# Mutating a minibinder against a DUF3617 family protein

The target was a DUF3617 family protein from Comamonadaceae.

Target sequence: MRAPSFSASGLFLLAALTLAGFSPSAQAARPGAFEVTETKSAIGNKPAKPPRVKNRCFVKEQVDKDGFLYPDQLLSQQFKQCRITQSQLVNKNRKEWTVQCGSMLTAEAHQVNAGANFQLHIDARLLGGAMKQTIDYSAKALKRACVEEDSRLE

Starting binder sequence: MSEEQRRKFEEEYRELMEQFREALRNNGYMVPGDGIEPKTEEEKELRREAEELMKEFDKALVKILRKKYQ

Structure prediction before any mutation:
Amino acid sequence: MRAPSFSASGLFLLAALTLAGFSPSAQAARPGAFEVTETKSAIGNKPAKPPRVKNRCFVKEQVDKDGFLYPDQLLSQQFKQCRITQSQLVNKNRKEWTVQCGSMLTAEAHQVNAGANFQLHIDARLLGGAMKQTIDYSAKALKRACVEEDSRLE
Amino acid sequence: MSEEQRRKFEEEYRELMEQFREALRNNGYMVPGDGIEPKTEEEKELRREAEELMKEFDKALVKILRKKYQ
């Protein structure tokens, strides 16, 4: 009496597994065009700057094997000799790094992916922590290819 | 401060200030002293922001270097 039920259940389970197994990782950041909201804290006693919204293009070389933007490449647009010194994949949607840029800067960064969208937070410490800045990027994927007017994320 | 310490102070100040200036250029600011005058209101604001950031960085750098070589 139980044998016929197992055959039908097995076929249904295989179909469910194939759907789950073939889905691309939509939680990974992908190369392409994004609407990026940048929020920078003030340095020292200055008030925080208002958020800036800009369309940005990310290229394949800026995305690591886990689907996250390389934070040292982003920081290298502003500082010299940036290198990731530590990284930790916390889960499929969160990665954390420490970045060193010469003697000028140490930064701690984390990125959270939500579908094609992401949030990137950077705690930058300049001159051994004498100046500090936080930088937040909130990025929404655009449904178009990059154009020349799109800039790379800094 | 000895002459050797003064020389090291001045060398490190110059090196880190130039790195900061270059970081500002790469971030799209209008850094003063590059021979380019701002023309639009946006460029003038980028110049003012660069000047303010350089003033803050200079103060912090001098303070740290005076302590390091004092």
């Amino acid at each position: 009496m139980r044998a016929p039920s197992f055959s039908a259940s097995g076929l249904f389970l295989l179909a469910a597994l194939t759907l789950a197994g073939f889905s691309p990782s939509a939680q990974a950041a992908r190369p392409g065009a994004f609407e990026v909201t940048e929020t920078k804290s003030a340095i020292g006693n200055k008030p925080a700057k208002p958020p800036r919204v800009k369309n940005r293009c990310f290229v394949k070389e800026q995305v690591d094997k886990d689907g996250f933007l390389y934070p040292d490449q982003l920081l290298s647009q502003q500082f010299k000799q940036c290198r990731i010194t530590q990284s930790q994949l916390v889960n499929k949607n969160r990665k954390e790094w420490t970045v060193q840029c010469g003697s000028m800067l140490t930064a701690e960064a984390h990125q959270v992916n939500a579908g094609a969208n992401f949030q990137l937070h950077i705690d930058a410490r300049l001159l051994g922590g004498a100046m500090k800045q936080t930088i937040d990027y909130s990025a929404k994927a655009l449904k178009r290819a990059c154009v020349e007017e799109d800039s790379r994320l800094e | 401060m000895s002459e050797e310490q003064r020389r090291k102070f001045e060398e490190e100040y110059r090196e880190l200030m130039e790195q900061f200036r270059e970081a500002l250029r790469n971030n799209g600011y209008m850094v003063p002293g590059d021979g380019i005058e701002p023309k639009t209101e946006e460029e003038k604001e980028l110049r003012r922001e660069a000047e303010e950031l350089m003033k803050e960085f200079d103060k912090a750098l001098v303070k740290i270097l005076r302590k390091k070589y004092q």

All structures and outcomes here were predicted by computer rather than measured, and real binding may differ.

## Round 1: Q19E

In our computational screen, Q19E was predicted to strengthen binding. In the binder's first helix, Q19 had only grazed target K80 and M104, whereas the glutamate settled against M104. A negative charge near K80 may also have helped, although no salt bridge appeared. This variant became the template, the design on which further mutations were made.

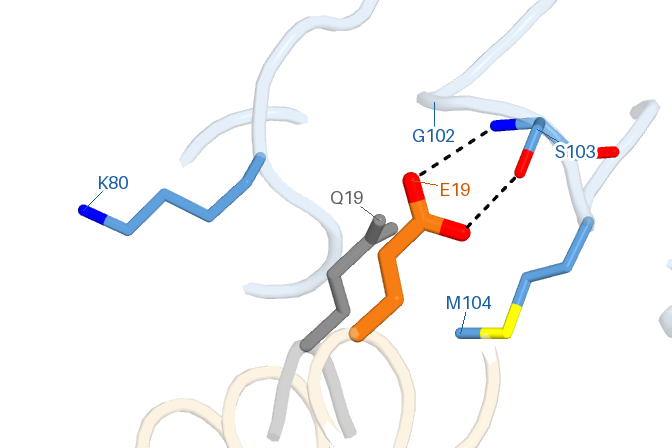
Q19E beside target K80, S103 and M104, with the old side chain in gray, the new one in orange and target residues in blue. Dashes in these pictures mark polar contacts in a single prediction; some don't hold up in repeat predictions, and the text doesn't count them.

## Round 2: F57P

With F57P, the binder was expected to hold the target far less strongly. F57, in the second helix, had rested against target M104, L127 and M131, and the proline variant could not be placed reliably on the target. Proline removes the aromatic ring and tends to disrupt helices, so either effect could have been responsible. The template kept F57.

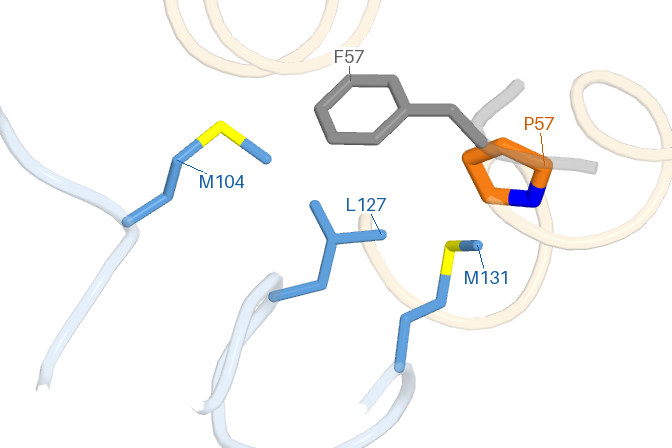
F57P with target M104, L127 and M131.

## Round 3: F57V

For F57V, the predicted consequence was much worse binding. Again, no dependable binding mode replaced the ring's contacts with target M104, L127 and M131. Valine is hydrophobic but short and a mediocre helix former, so being nonpolar was apparently not enough at this position. The mutation was dropped.

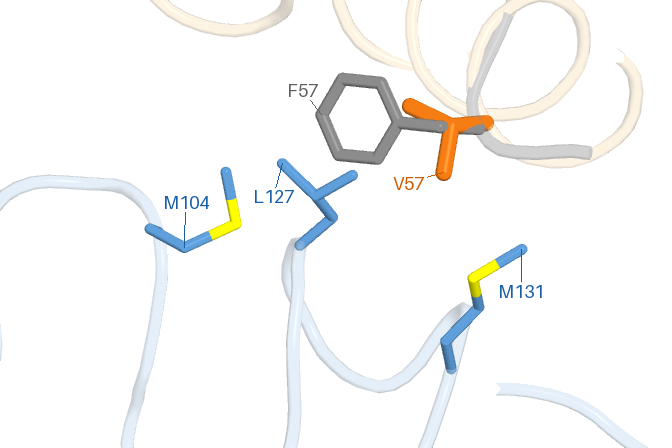
F57V with target M104, L127 and M131.

## Round 4: E56K

The screen predicted that E56K would weaken binding sharply. E56, in the binder's second helix, had lain against target M131, but with lysine the arrangement of the complex became uncertain. Target K46 was nearby, so reversing the charge may have turned attraction into repulsion. E56 stayed in the template.

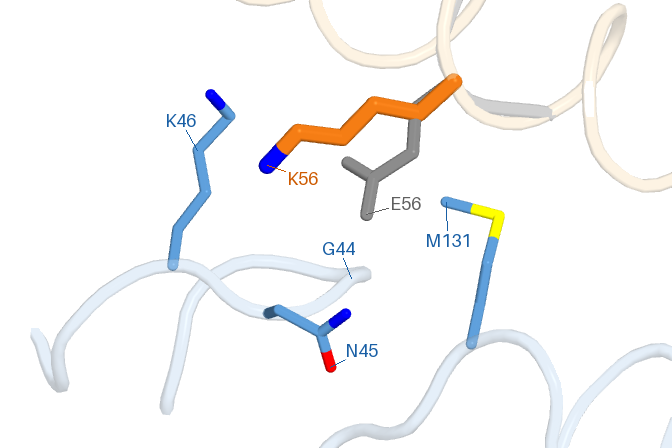
E56K, overlaid on the earlier design's pose, with target G44, N45, K46 and M131.

## Round 5: E56Y

Given E56Y, the binder was predicted to bind less strongly. The modelled complex was too uncertain to show whether tyrosine preserved the glutamate's contact with target M131. The penalty was smaller than with lysine, as might be expected if removing a useful negative charge costs less than reversing it. The template was unchanged.

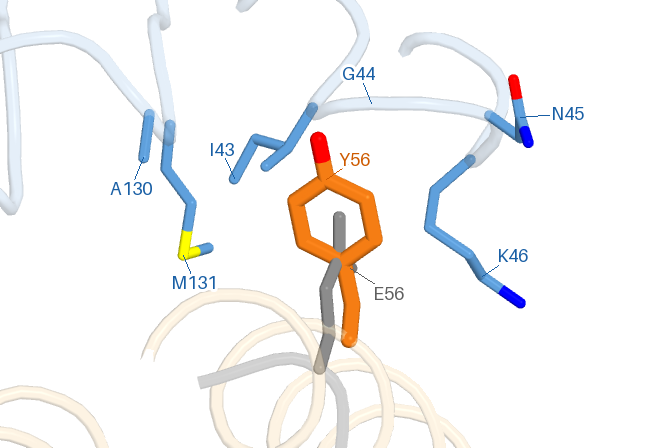
E56Y near target I43, K46, A130 and M131.

## Round 6: F20K

The computed effect of F20K was a large loss of binding. From the first helix, F20 had nestled among target I43, M104, L126 and M131, while the lysine variant found no convincing placement. Those target side chains are all nonpolar, and burying a charge among them in place of a ring was probably costly. F20 was retained.

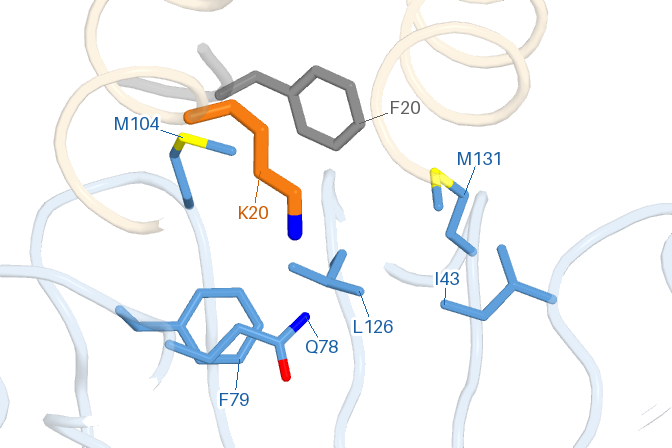
F20K among target I43, F79, M104, L126 and M131.

## Round 7: E56M

In the screen, E56M was predicted to weaken binding. Methionine might seem a natural partner for target M131, which the glutamate had touched, yet the variant yielded no trustworthy complex. Together with the lysine and tyrosine results, this suggested that the charge of binder E56 mattered beyond its packing. The glutamate stayed.

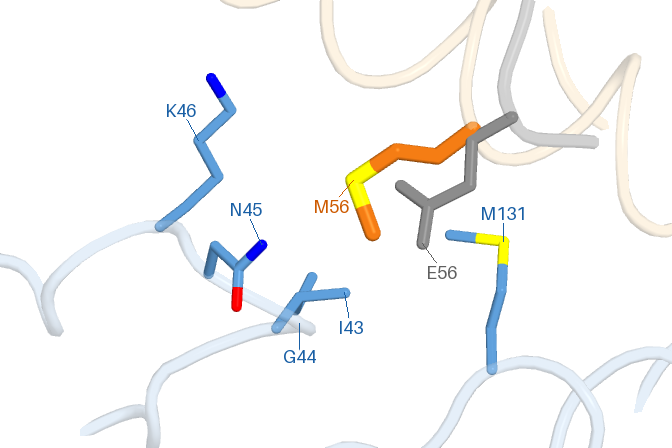
E56M near target I43, K46 and M131.

## Round 8: E19L/L53Y/I64M

Carrying E19L/L53Y/I64M, the binder was expected to bind less tightly. In the template, E19 had touched target M104, while L53 and I64 in the second helix had met target I43 and L127, respectively. The variant's position on the target was unresolved, so neither the new contacts nor the responsible mutation could be identified. None was kept.

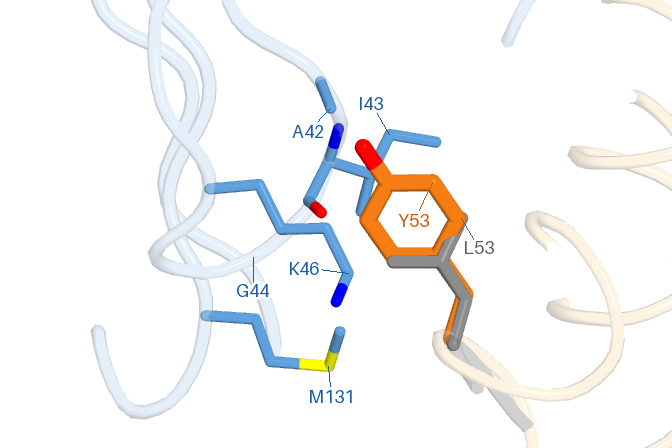
L53Y, with the variant overlaid on the earlier design's pose, near target I43, K46 and M131.

## Round 9: N27D

For N27D, the prediction was improved binding. N27, in the binder's first helix, had hydrogen-bonded to target K40 and leaned on target Q78. Aspartate kept the Q78 contact, formed salt bridges with target K40 and K49, and added a backbone hydrogen bond with K49. Nearby, binder N26 gained a hydrogen bond to the backbone of target Q78, and binder Y29 came against target K49.

Aspartate is nearly the same shape as asparagine, so the gain most likely came from offering those lysines a negative charge. The template now carried Q19E/N27D.

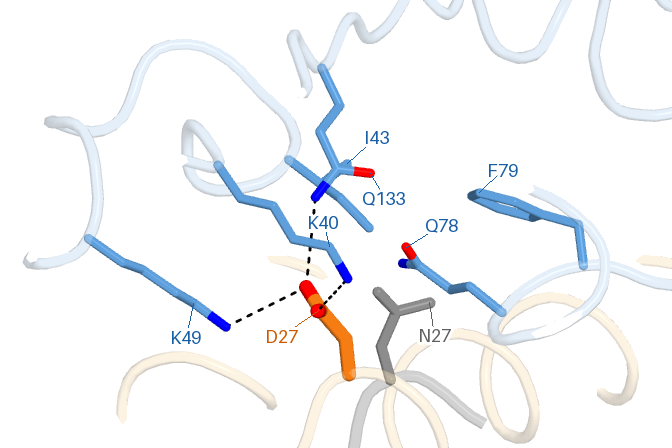
N27D with target K40, K49 and Q78.

## Round 10: D27L

Our screen predicted that D27L would weaken binding greatly. Leucine gave up the salt bridges to target K40 and K49, instead meeting target L105 and L126 and making a backbone hydrogen bond with K40. The whole binder shifted: its A23, N26 and Y29 lost interactions with target F79, Q78 and K49, while its E19, Y29 and E42 found target S103, Q133 and R52. The new contacts apparently could not make up for the lost charge pairing, and D27 stayed.

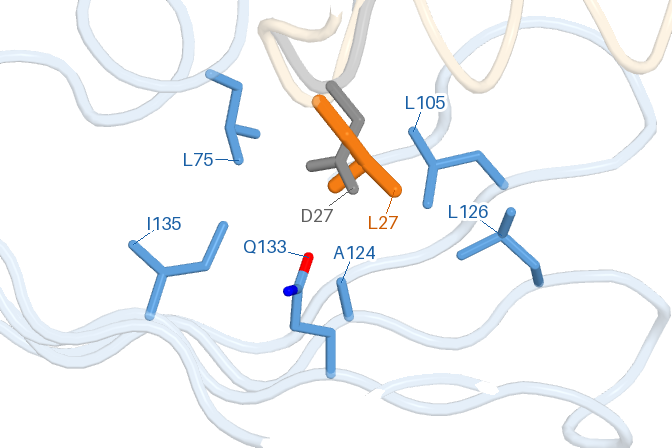
D27L, with the old binder overlaid on the new pose, near target L105, L126 and Q133.

## Round 11: M30I

With M30I, the binder was predicted to bind about as strongly as before. Position 30 lay in a binder loop, and neither methionine nor isoleucine made lasting contact with the target, which probably explains the indifference. The mutation was not adopted.

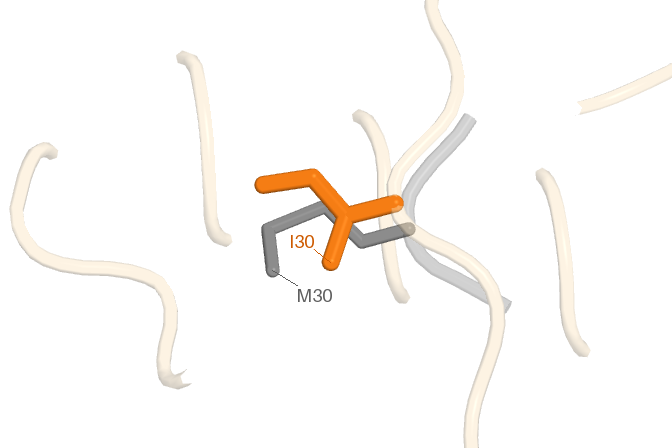
M30I, with no target residue close enough to be drawn.

## Round 12: L16K/D27N/E51K

The modelled consequence of L16K/D27N/E51K was worse binding. In the first helix, K16 kept the leucine's contact with target M104, reached target L127 and hydrogen-bonded to target S103, which also gained hydrogen bonds from binder E19. Binder position 51 stayed out of the interface. N27 hydrogen-bonded to target K40 and Q78 but lacked the aspartate's salt bridges. Round 9 had isolated that difference, making the reversion a likely contributor, though the lysines' effects remained unknown. The template stood.

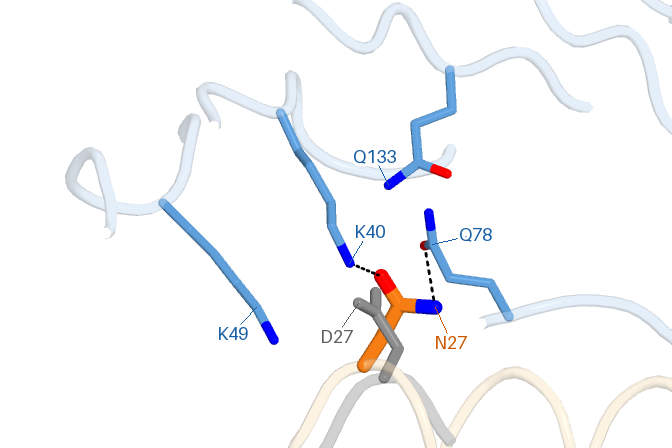
D27N with target K40, K49, Q78 and Q133.

## Round 13: D27N/E56F/I64M

In the screen, D27N/E56F/I64M was predicted to weaken binding severely. No reliable complex emerged to compare with the template, where D27 had paired with target K40 and K49, E56 had touched target M131, and I64 had touched target L127. Single mutations had already favored an acid at both 27 and 56, so removing them together plausibly compounded the damage. The set was discarded.

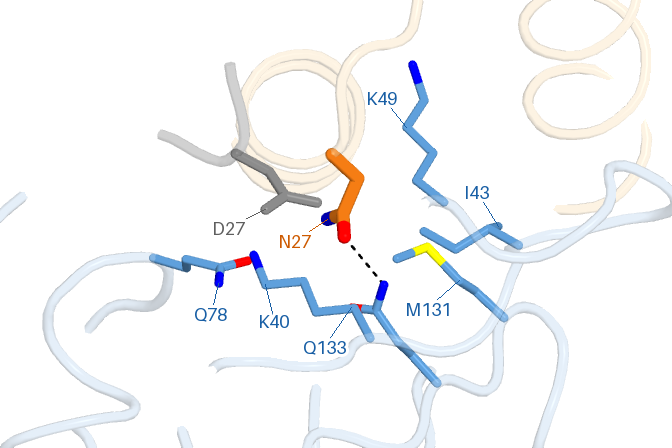
D27N near target K40, I43, K49 and Q78.

## Round 14: I64M

With I64M alone, the binder was expected to bind about as well as the template. Methionine lay against target L127 as isoleucine had. Binder E19 and F20 lost touch with target M104, and binder Y29 with target K49, at no evident cost. This suggested that I64M was not the main problem in round 13. The template kept I64.

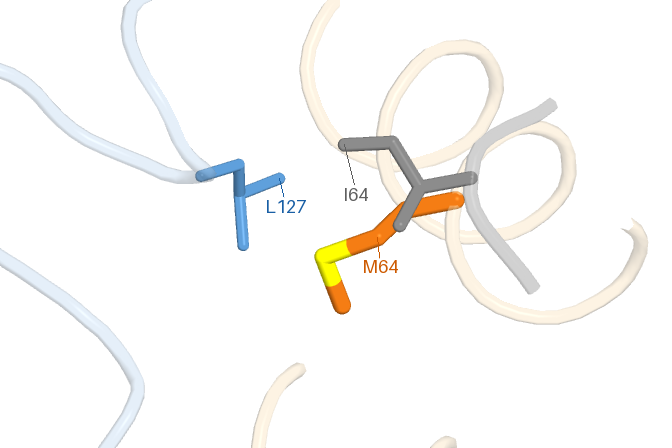
I64M beside target L127.

## Round 15: K63E

For K63E, the prediction was that binding would hold roughly steady. Neither side chain at this second-helix position engaged the target consistently. Extra negative charge therefore seemed of little use without a partner across the interface, and the mutation was left out.

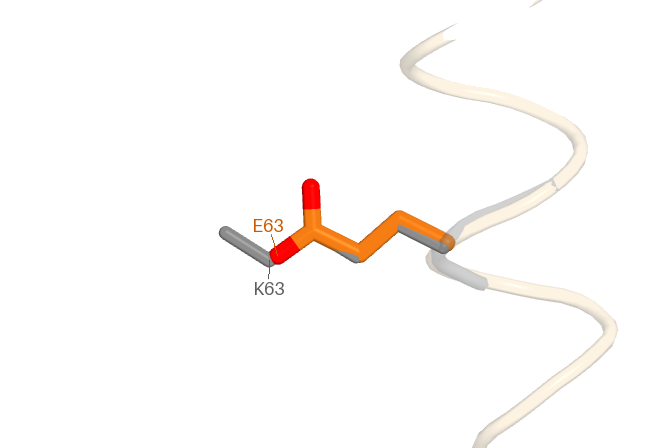
K63E, with no target residue near enough to be shown.

## Round 16: F57M

Our screen predicted weaker binding for F57M. Methionine still touched target L127 and M131 but lost the ring's contact with target M104, and binder L53 came away from target K46. A flexible nonpolar chain seemed able to cover only part of the patch that phenylalanine spanned. F57 remained in the template.

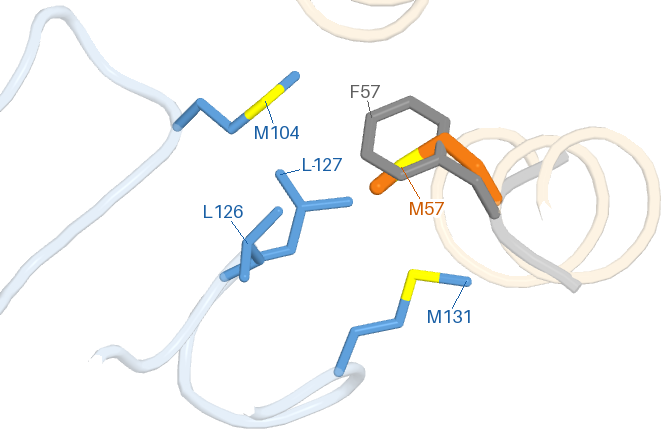
F57M with target M104, L126, L127 and M131.

## Round 17: F20I/D27Q/A60I

Mutated by F20I/D27Q/A60I, the binder was predicted to bind far less strongly. I20 retained target M104 but lost I43, L126 and M131, and Q27 traded the salt bridges for a hydrogen bond to target Q133. In the second helix, I60 pressed against target L127, A130 and M131, where alanine had only skimmed the surface.

Elsewhere, binder E19 gained hydrogen bonds to target S103 and binder E49 paired with target K49, but binder L16 and F57 lost target M104, and binder L61 lost target L127. Losing the ring and the charge probably outweighed the additions, although no mutation was isolated. All three were dropped.

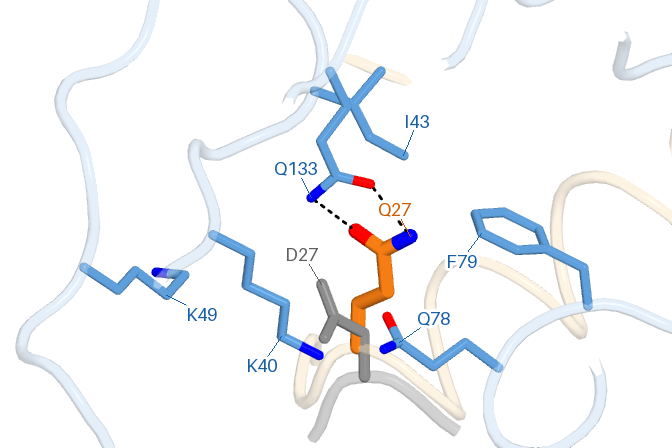
D27Q with target K40, K49, Q78 and Q133.

## Round 18: F57I

The computed result of F57I was worse binding. Like methionine, isoleucine kept target L127 and M131 but missed M104. Binder L16 picked up target L127, while binder E56 lost target M131. Every replacement tried for F57 had fallen short, suggesting that the breadth of the ring mattered, and the template again kept it.

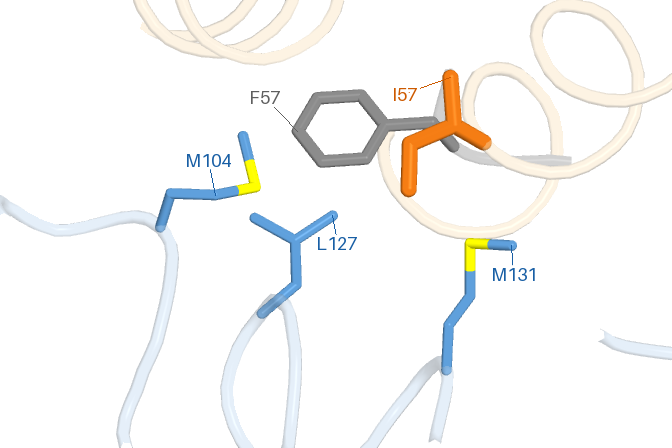
F57I with target M104, L127 and M131.

## Round 19: M17R/G28E/I64F

In our computational screen, M17R/G28E/I64F was predicted to strengthen binding. G28, in the loop after the binder's first helix, had made no lasting contact, whereas E28 formed salt bridges with target R52 and K54. F64 rested on target L127 as isoleucine had, and binder position 17 stayed out of the interface. Binder A23 gained a backbone hydrogen bond with target Q78, while binder E19 and L53 lost their packing against target M104 and K46, respectively.

The new salt bridges offered the most obvious explanation, but none of these mutations was tested alone, so the credit belonged to the set. All three were carried forward.

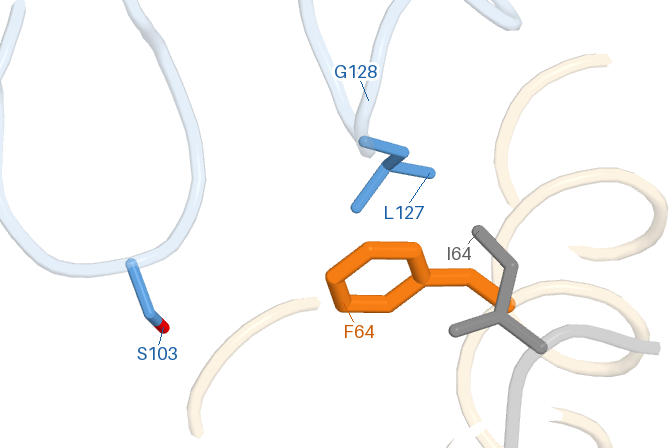
I64F with target S103, L127 and G128.

## The resulting design

The best design overall was the round 19 variant, which carried M17R/Q19E/N27D/G28E/I64F relative to the start. It was predicted to bind far better than the starting binder, and its interface was modelled with confidence.

Final binder sequence: MSEEQRRKFEEEYRELREEFREALRNDEYMVPGDGIEPKTEEEKELRREAEELMKEFDKALVKFLRKKYQ

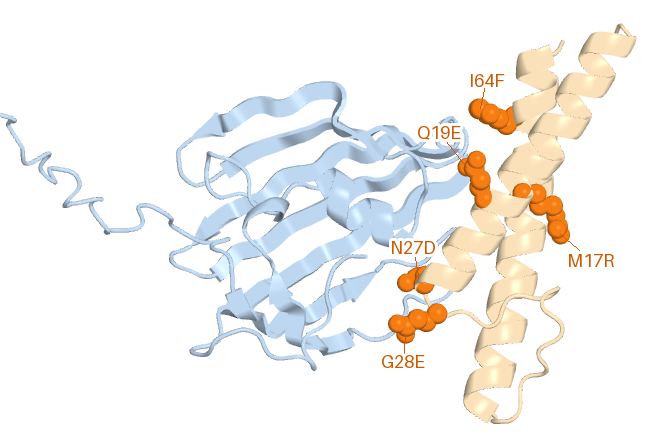
The whole final complex, with the target in pale blue, the binder in pale orange and side chains that differ from the start as orange spheres.

## What this target wants from a binder

The predictions favored aromatic rings at the hydrophobic center of the interface, with binder F20 on target M104 and L126, and binder F57 across target M104, L127 and M131. Around them, binder L16, L53 and L61 covered target M104, I43 and L127, respectively. Binder position 64 was more forgiving, meeting target L127 with isoleucine, methionine or phenylalanine.

They also favored acids facing the target's basic residues. The clearest case was binder D27 with target K40 and K49, even with the like-charged target E38 close by. In the final model, binder E28 paired with target R52 and K54, and binder E52 with target K46, though neither was tested alone. Glutamate was also preferred at binder positions 19 and 56, for reasons the contacts did not fully explain.

The changes predicted to be worth avoiding were proline or aliphatic side chains at binder position 57, lysine at 20, and loss of the negative charge at 27 or 56. Mutations at 30 and 63, away from the target, made little predicted difference.